# Nanobody mutations at the surface of an ADP-ribosyl-(dinitrogen reductase) hydrolase

The nanobody covers a surface of this Halothiobacillaceae bacterium hydrolase formed by strands, loops and part of a helix, where hydrophobic side chains lie among charged ones. All structures and binding effects described here come from computation and await experimental testing.

Target sequence: MELLISQRIKEKLLAKTPPVHEDEIAQCFANRSGKFLIDLRAEHQTDPATRWFIAETNAGRQLKVIFVPTEDGIRIKSAYDPEPAAVRLYYDKAFN

Starting nanobody: EVQLVESGGGLVQAGGSLRLSCVASGINLSLHAMAWYRQPPGNERDWVATILGKAAMYADSVKGRFTVSRDNAKNTLYLQMNSLEPEDTATYYCWDEDTDIWGQGTLVTVSS

Structure prediction before any mutation:
Amino acid sequence: MELLISQRIKEKLLAKTPPVHEDEIAQCFANRSGKFLIDLRAEHQTDPATRWFIAETNAGRQLKVIFVPTEDGIRIKSAYDPEPAAVRLYYDKAFN
Amino acid sequence: EVQLVESGGGLVQAGGSLRLSCVASGINLSLHAMAWYRQPPGNERDWVATILGKAAMYADSVKGRFTVSRDNAKNTLYLQMNSLEPEDTATYYCWDEDTDIWGQGTLVTVSS
């Protein structure tokens, strides 16, 4: 899997508490069971549209992963431990 | 009008190879999350492979034998199936996850 992560995004991920590592993001893609959702917020209008999902790492850590597909790979915009409301929204929208 | 049309199925002996095609019309597939599923006779649809950009993911049962790819100029998704086994017998469907549209399916029968 080809994940495209800029140096600036890598620094943001490692600054999280606990830090988010690139391998954790790859594990989330491999473990995904729900659909990708389109980010409809105005501040995230991109071409192609930003997508997001929630999945677990192999260790059971739940992450919200935000990305944009490109011809060269998957560009990671962010990943972090989700708020409970986002988890509820994901399960409400992504499994039907 | 959006349509996905699979082709390339047929009867093949174990150990053989087939390449399935899924041609899209009415949409540009180049940056969609696209998948192959299969439905063995009398069973549920099972996930086979997903492609998103250049990233490909595979079910464990097909990893190393199947390859998903796409040709953006032809708006076509492919599934190259090698080292086929009788357990691969199924109707194969392509799915555009972004639009939630399925093709009609193409039957693959692998004989021993």

Numbering runs sequentially along each chain, without an antibody scheme. Initially, the nanobody's CDR1 and CDR2 loops rest on a largely hydrophobic patch including target Phe36, Phe67, Pro69 and Ile74, while CDR3 forms salt bridges with target Arg32, Lys35 and Arg51. All mutations are in the nanobody, and each variant is built on and compared with the template, the best design so far.

## Ala33→Pro, Leu52→Tyr and Ala55→Ser

This variant is predicted to diminish binding sharply. In the template, Ala33 touches target Phe36, Leu52 lies against target Phe36, Phe67, Pro69 and Ile74, and Ala55 also meets Ile74. The variant has no reliable placement. Hydroxyl groups may suit this nonpolar patch poorly, or proline may distort CDR1.

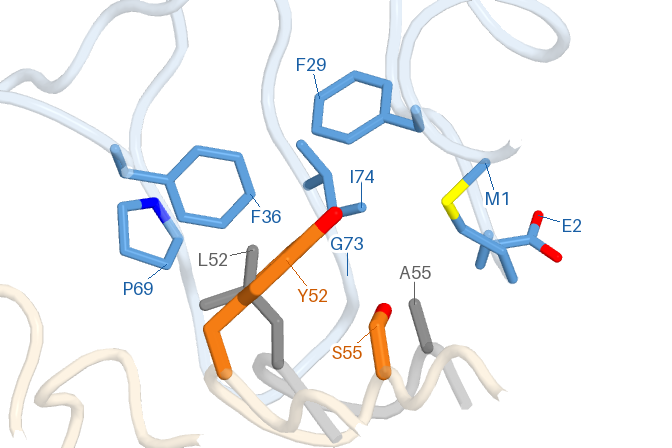
Leu52→Tyr and Ala55→Ser near target Phe36, Pro69 and Ile74, with old side chains gray, new ones orange and target residues blue. Each close-up shows one of several predicted models, with close polar atoms joined by dashes; the description keeps to bonds found in a majority of the models.

## Leu31→Phe and Leu52→Ile

The calculation favors this pair, which becomes the template. In CDR1, Phe31 keeps leucine's contacts with target Pro48, Pro69 and Thr70, reaches Glu71, and hydrogen-bonds through its backbone to target Arg51. In CDR2, Ile52 trades target Ile74 for Arg51. Broader packing may outweigh the loss of the salt bridge from nanobody Asp100 to target Lys35, though neither mutation can be credited alone.

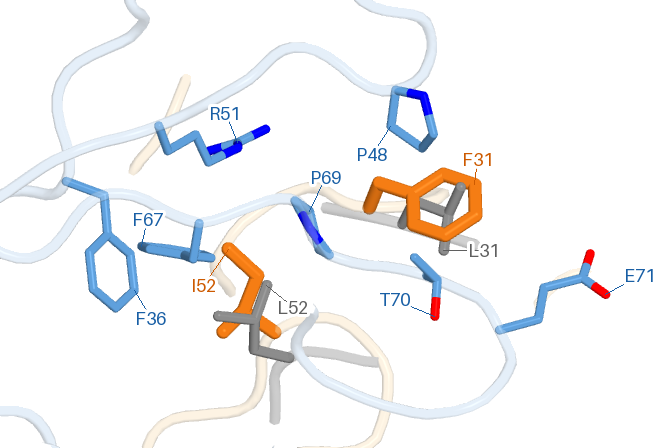
Leu31→Phe and Leu52→Ile among target Phe36, Pro48, Arg51 and Pro69.

## Phe31→Leu, Asp98→Leu and Asp100→Glu

The modelled interaction gets much weaker, and the complex is poorly defined. The variant gives up the Phe31 ring and the carboxylate of Asp98, which pairs with target Arg51. Either loss could matter, while Asp100 only grazes target Lys35 in this template.

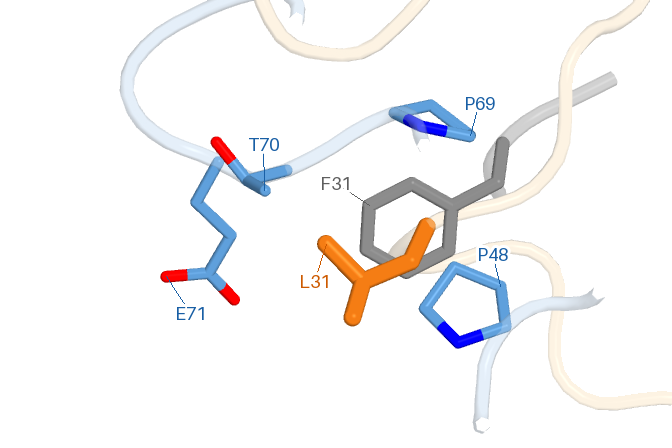
Phe31→Leu beside target Pro48, Pro69, Thr70 and Glu71.

## Lys54→Thr, Trp95→Phe and Asp100→Gly

These mutations score far below the template. Lys54 lies against the acidic target residues Glu71 and Asp72, while Trp95 and, marginally, Asp100 touch target Lys35. Shortening all three may strip away useful surface and charge, but no dependable pose emerges to show this.

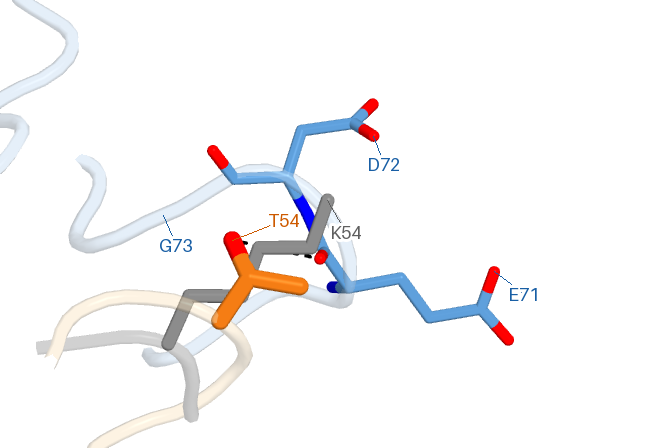
Lys54→Thr near target Glu71, Asp72 and Gly73.

## Gly53→Ser

This mutation is predicted to boost binding greatly and is carried forward. Gly53 in CDR2 only brushes target Pro69 and Thr70. Serine packs against target Pro69 and Gly73 and hydrogen-bonds to the backbone of Thr70 and Gly73. Its small hydroxyl side chain appears well suited to the exposed main chain of this target turn.

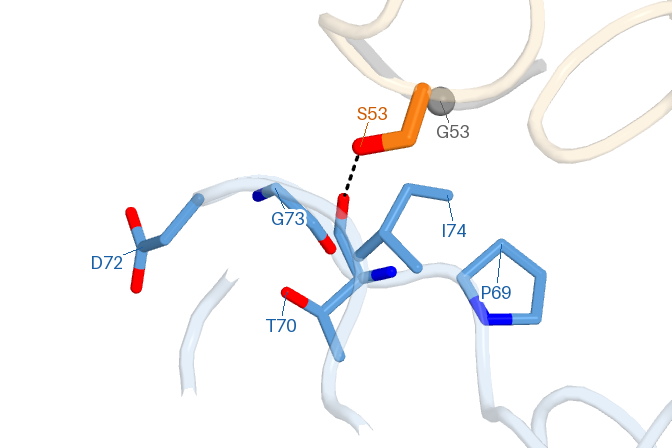
Gly53→Ser beside target Pro69, Thr70 and Gly73.

## Phe31→Arg, Ala33→Ser and Thr50→Gln

The calculation strongly disfavors this combination and yields no convincing complex. Arginine replaces the ring lying on the target's prolines, possibly bringing positive charge near target Arg51. Serine adds polarity where Ala33 meets target Phe36, and glutamine lengthens a residue that scarcely reaches target Arg32. Their separate effects are unresolved.

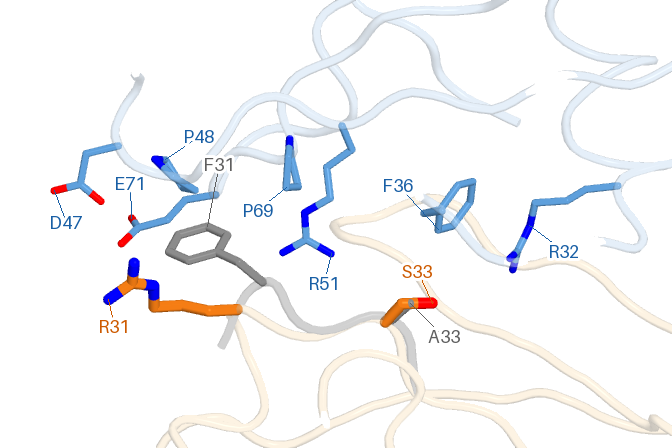
Phe31→Arg and Ala33→Ser, overlaid on the template's pose, near target Phe36, Pro48, Arg51 and Pro69.

## Ser53→His and Ala55→Ile

The pair is computed to be highly unfavorable. Ser53 bonds to the target backbone, and Ala55 now touches both Met1 and Ile74 of the target. The larger replacements may crowd this close approach, although their positions cannot be modelled with confidence.

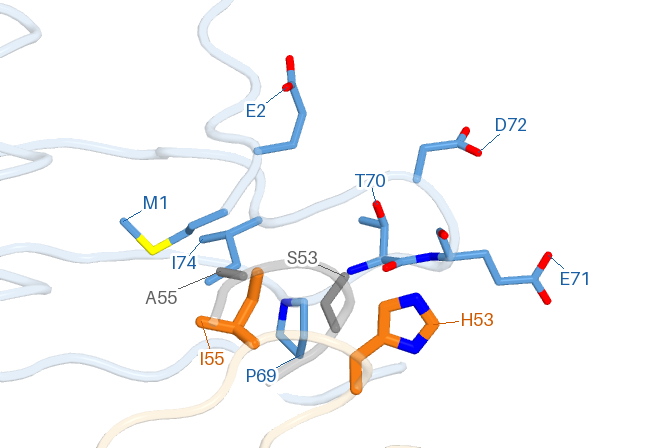
Ser53→His and Ala55→Ile near target Met1, Thr70 and Ile74.

## Ser53→Gly and Trp95→His

This variant scores far below the template and lacks a settled pose. Glycine removes the hydroxyl that bonds to target Thr70 and Gly73, undoing an earlier gain and probably explaining part of the drop. Histidine also offers target Lys35 less surface than tryptophan does.

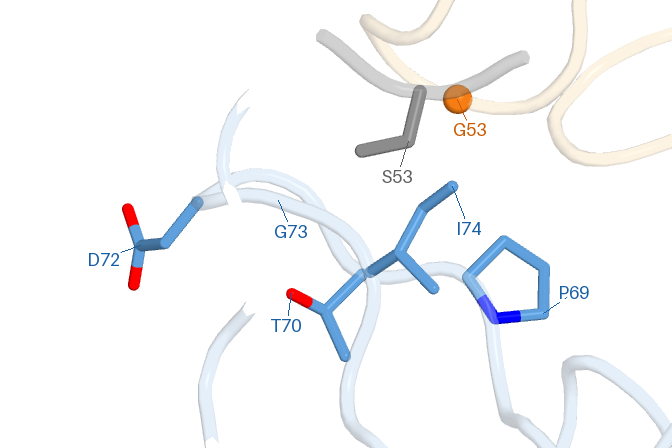
Ser53→Gly beside target Pro69, Thr70 and Gly73.

## Leu29→Ile, Ser30→Arg and Met57→Trp

The modelled interaction gets stronger, and all three mutations enter the template. Arg30 forms a salt bridge with target Glu71, where serine had no lasting contact. Trp57 retains methionine's contacts with target Met1 and Phe29 and extends to Ala30 in the helix. Both are plausible contributors, whereas nanobody position 29 makes no persistent contact before or after.

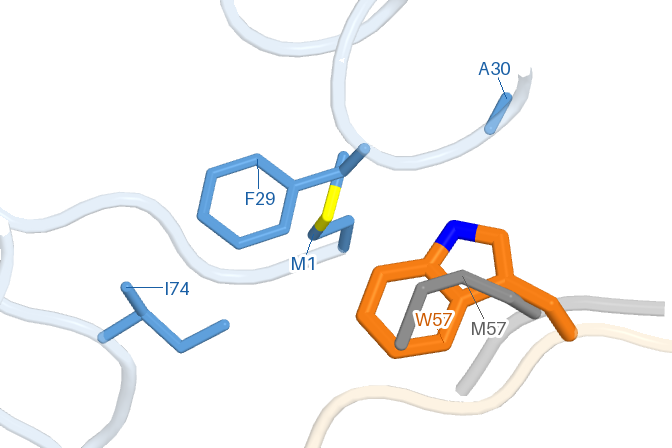
Met57→Trp beside target Met1, Phe29 and Ala30.

## Phe31→Ile and Trp95→Ile

A large loss of binding is predicted for this pair. Phe31 spreads across target Pro48, Pro69, Thr70 and Glu71, and Trp95 rests on target Lys35. Isoleucine is hydrophobic but may not substitute for these flat rings; the variant has no well-determined pose.

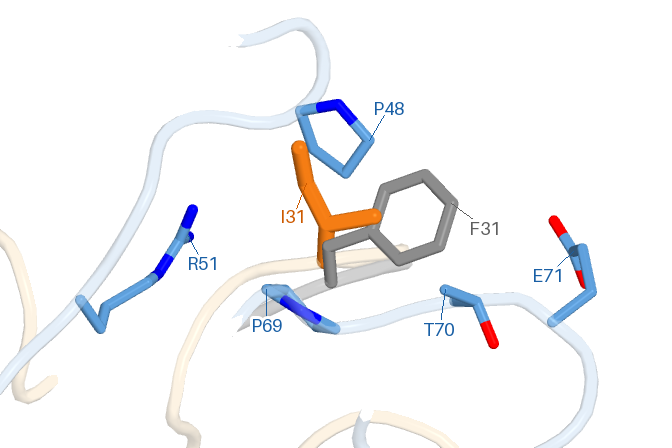
Phe31→Ile near target Pro48, Pro69, Thr70 and Glu71.

## Asp98→Gly

The calculation disfavors this mutation. Asp98 in CDR3 forms a salt bridge with target Arg51, while glycine holds no stable contact. The lost charge pair is the simplest explanation, though added loop flexibility may contribute.

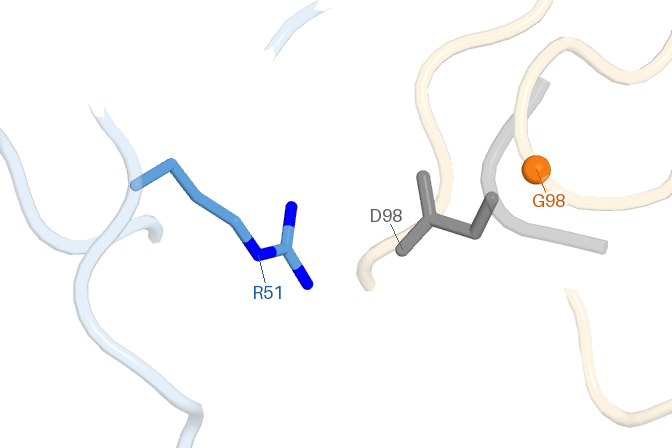
Asp98→Gly opposite target Arg51.

## Arg30→Lys, Phe31→Tyr and Lys54→Gly

Together these are computed to be unfavorable. Lys30 preserves the salt bridge with target Glu71, and Tyr31 keeps the contacts of phenylalanine. Gly54, however, gives up lysine's packing against target Asp72 and only skims Gly73, while nanobody Ser53 loses its hydrogen bond to Gly73. The pattern suggests a loosened CDR2, without isolating the cause.

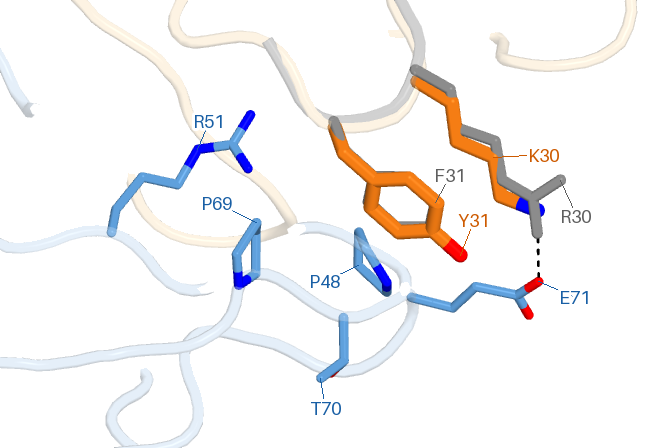
Phe31→Tyr and Arg30→Lys near target Pro48, Pro69 and Glu71.

## Ser53→Leu and Asp98→Glu

The modelled interaction becomes far weaker, with no reliable binding geometry. Leucine cannot reproduce the hydroxyl's bonds to the backbone of target Thr70 and Gly73. Glutamate keeps the charge that pairs with target Arg51, but its extra length could misplace it.

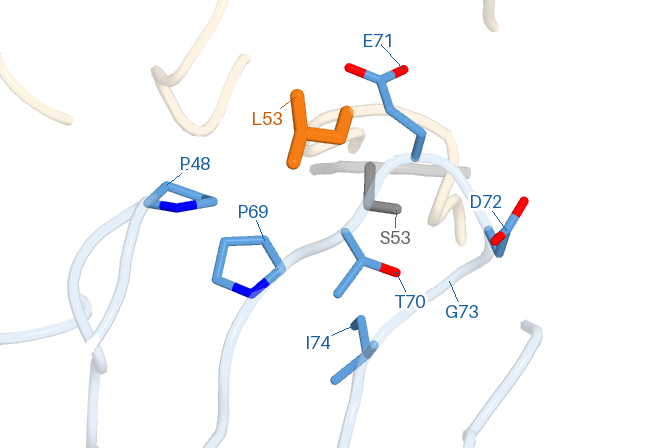
Ser53→Leu beside target Thr70, Asp72 and Gly73.

## Phe31→Ser, His32→Glu and Ser53→His

This combination is strongly disfavored by the calculation, which leaves its placement uncertain. It removes the ring covering target Pro48 and Pro69 and puts a bulky residue at the target's turn, either of which might be costly. His32 makes only glancing contact with target Arg51, and any benefit from an acid there is hidden.

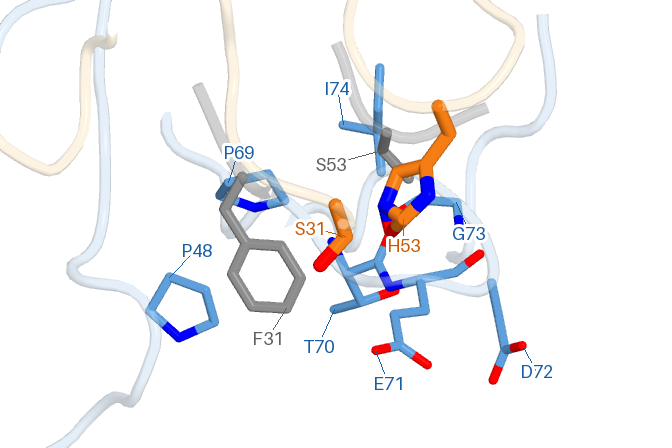
Ser53→His and Phe31→Ser near target Pro48, Pro69, Thr70 and Gly73.

## Trp57→Tyr

This substitution is predicted to diminish binding substantially. Tyr57 still meets target Phe29 and Ala30 but loses Met1, which both tryptophan and the original methionine reach. Contact with Met1 may therefore matter more than aromatic character, although it only partly accounts for so large a drop.

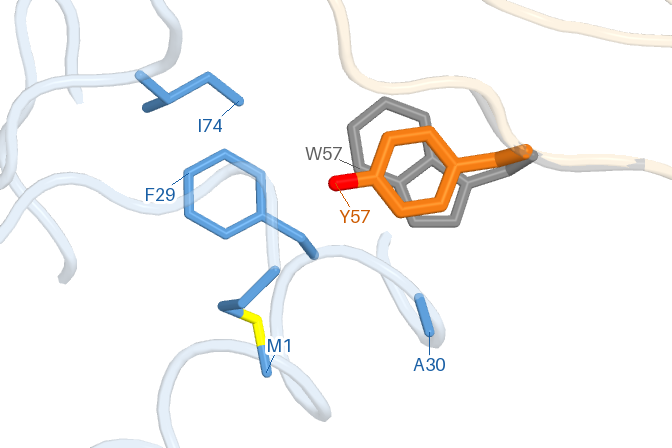
Trp57→Tyr among target Met1, Phe29 and Ala30.

## Ile52→Trp and Trp57→Val

The variant scores far below the template and cannot be placed confidently. Tryptophan may overfill the space Ile52 occupies against target Phe36, Phe67 and Pro69, while valine is probably too short to span target Met1, Phe29 and Ala30.

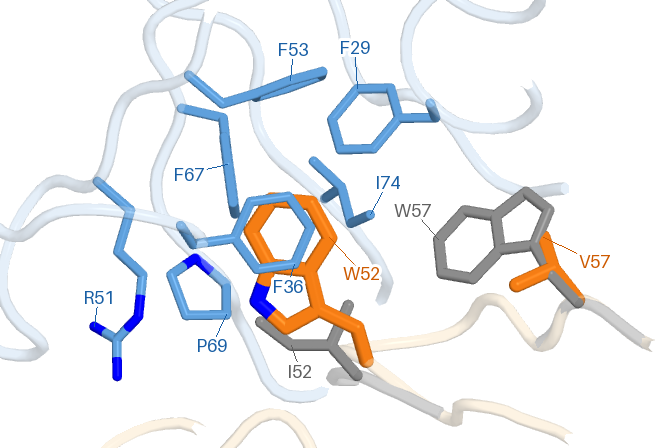
Ile52→Trp and Trp57→Val, overlaid on the template's pose, near target Phe29, Phe36, Phe67 and Pro69.

## Arg30→Gly and Glu97→Pro

These mutations are computed to be very unfavorable, leaving no well-defined complex. Arg30 pairs with target Glu71. Glu97 pairs with target Arg32, lies against Lys35 and hydrogen-bonds to the Phe36 backbone. Neither replacement can form a salt bridge, and proline may also reshape CDR3.

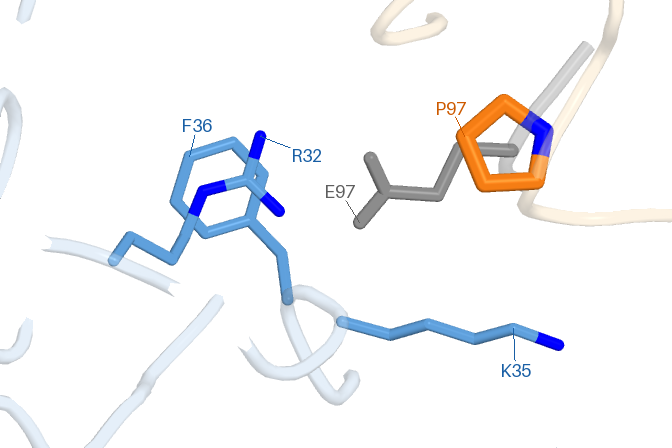
Glu97→Pro, overlaid on the template's pose, near target Arg32, Lys35 and Phe36.

## Asp100→Leu

The modelled interaction gets weaker. In this template Asp100 again forms a salt bridge with target Lys35. Leucine makes no sustained contact, and nanobody Trp95 also loses its packing against that lysine, suggesting that the acid helps hold Lys35 against the ring.

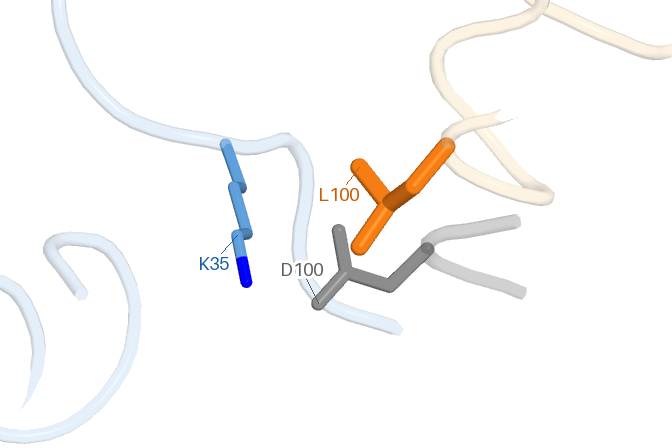
Asp100→Leu opposite target Lys35.

## The final design

The best design carries Leu29→Ile, Ser30→Arg, Leu31→Phe, Leu52→Ile, Gly53→Ser and Met57→Trp. It scores far above the starting nanobody, and its interface is predicted with confidence.

Final nanobody: EVQLVESGGGLVQAGGSLRLSCVASGINIRFHAMAWYRQPPGNERDWVATIISKAAWYADSVKGRFTVSRDNAKNTLYLQMNSLEPEDTATYYCWDEDTDIWGQGTLVTVSS

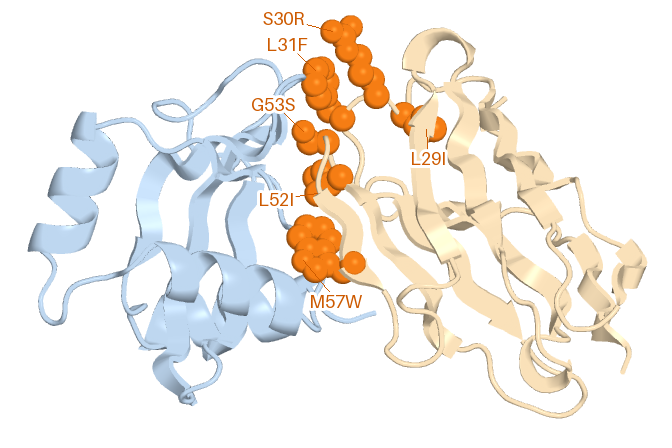
The final complex, with the target pale blue, the nanobody pale orange and side chains that differ from the start as orange spheres.

## What the predictions favor against this target

Single mutations give the clearest guidance. The predictions favor serine at nanobody position 53, bonding to the backbone of target Thr70 and Gly73, and tryptophan over tyrosine at 57, spanning target Met1, Phe29 and Ala30. They also favor aspartates at 98 and 100, facing target Arg51 and Lys35.

Combined mutations more tentatively support phenylalanine at nanobody position 31, over the target's prolines, and a medium aliphatic residue at 52, against target Phe36 and Phe67. Around this core, the favored design places Arg30 by target Glu71, Lys54 by Asp72, Trp95 on Lys35 and Glu97 by Arg32, with small alanines at 33 and 55.

The calculations argue against neutralizing the CDR3 acids or shrinking the side chain at 57. Aromatics at 52, bulky residues at 53 and the removal of rings at 31 or 95 also appear best avoided, although these changes occur only alongside other mutations.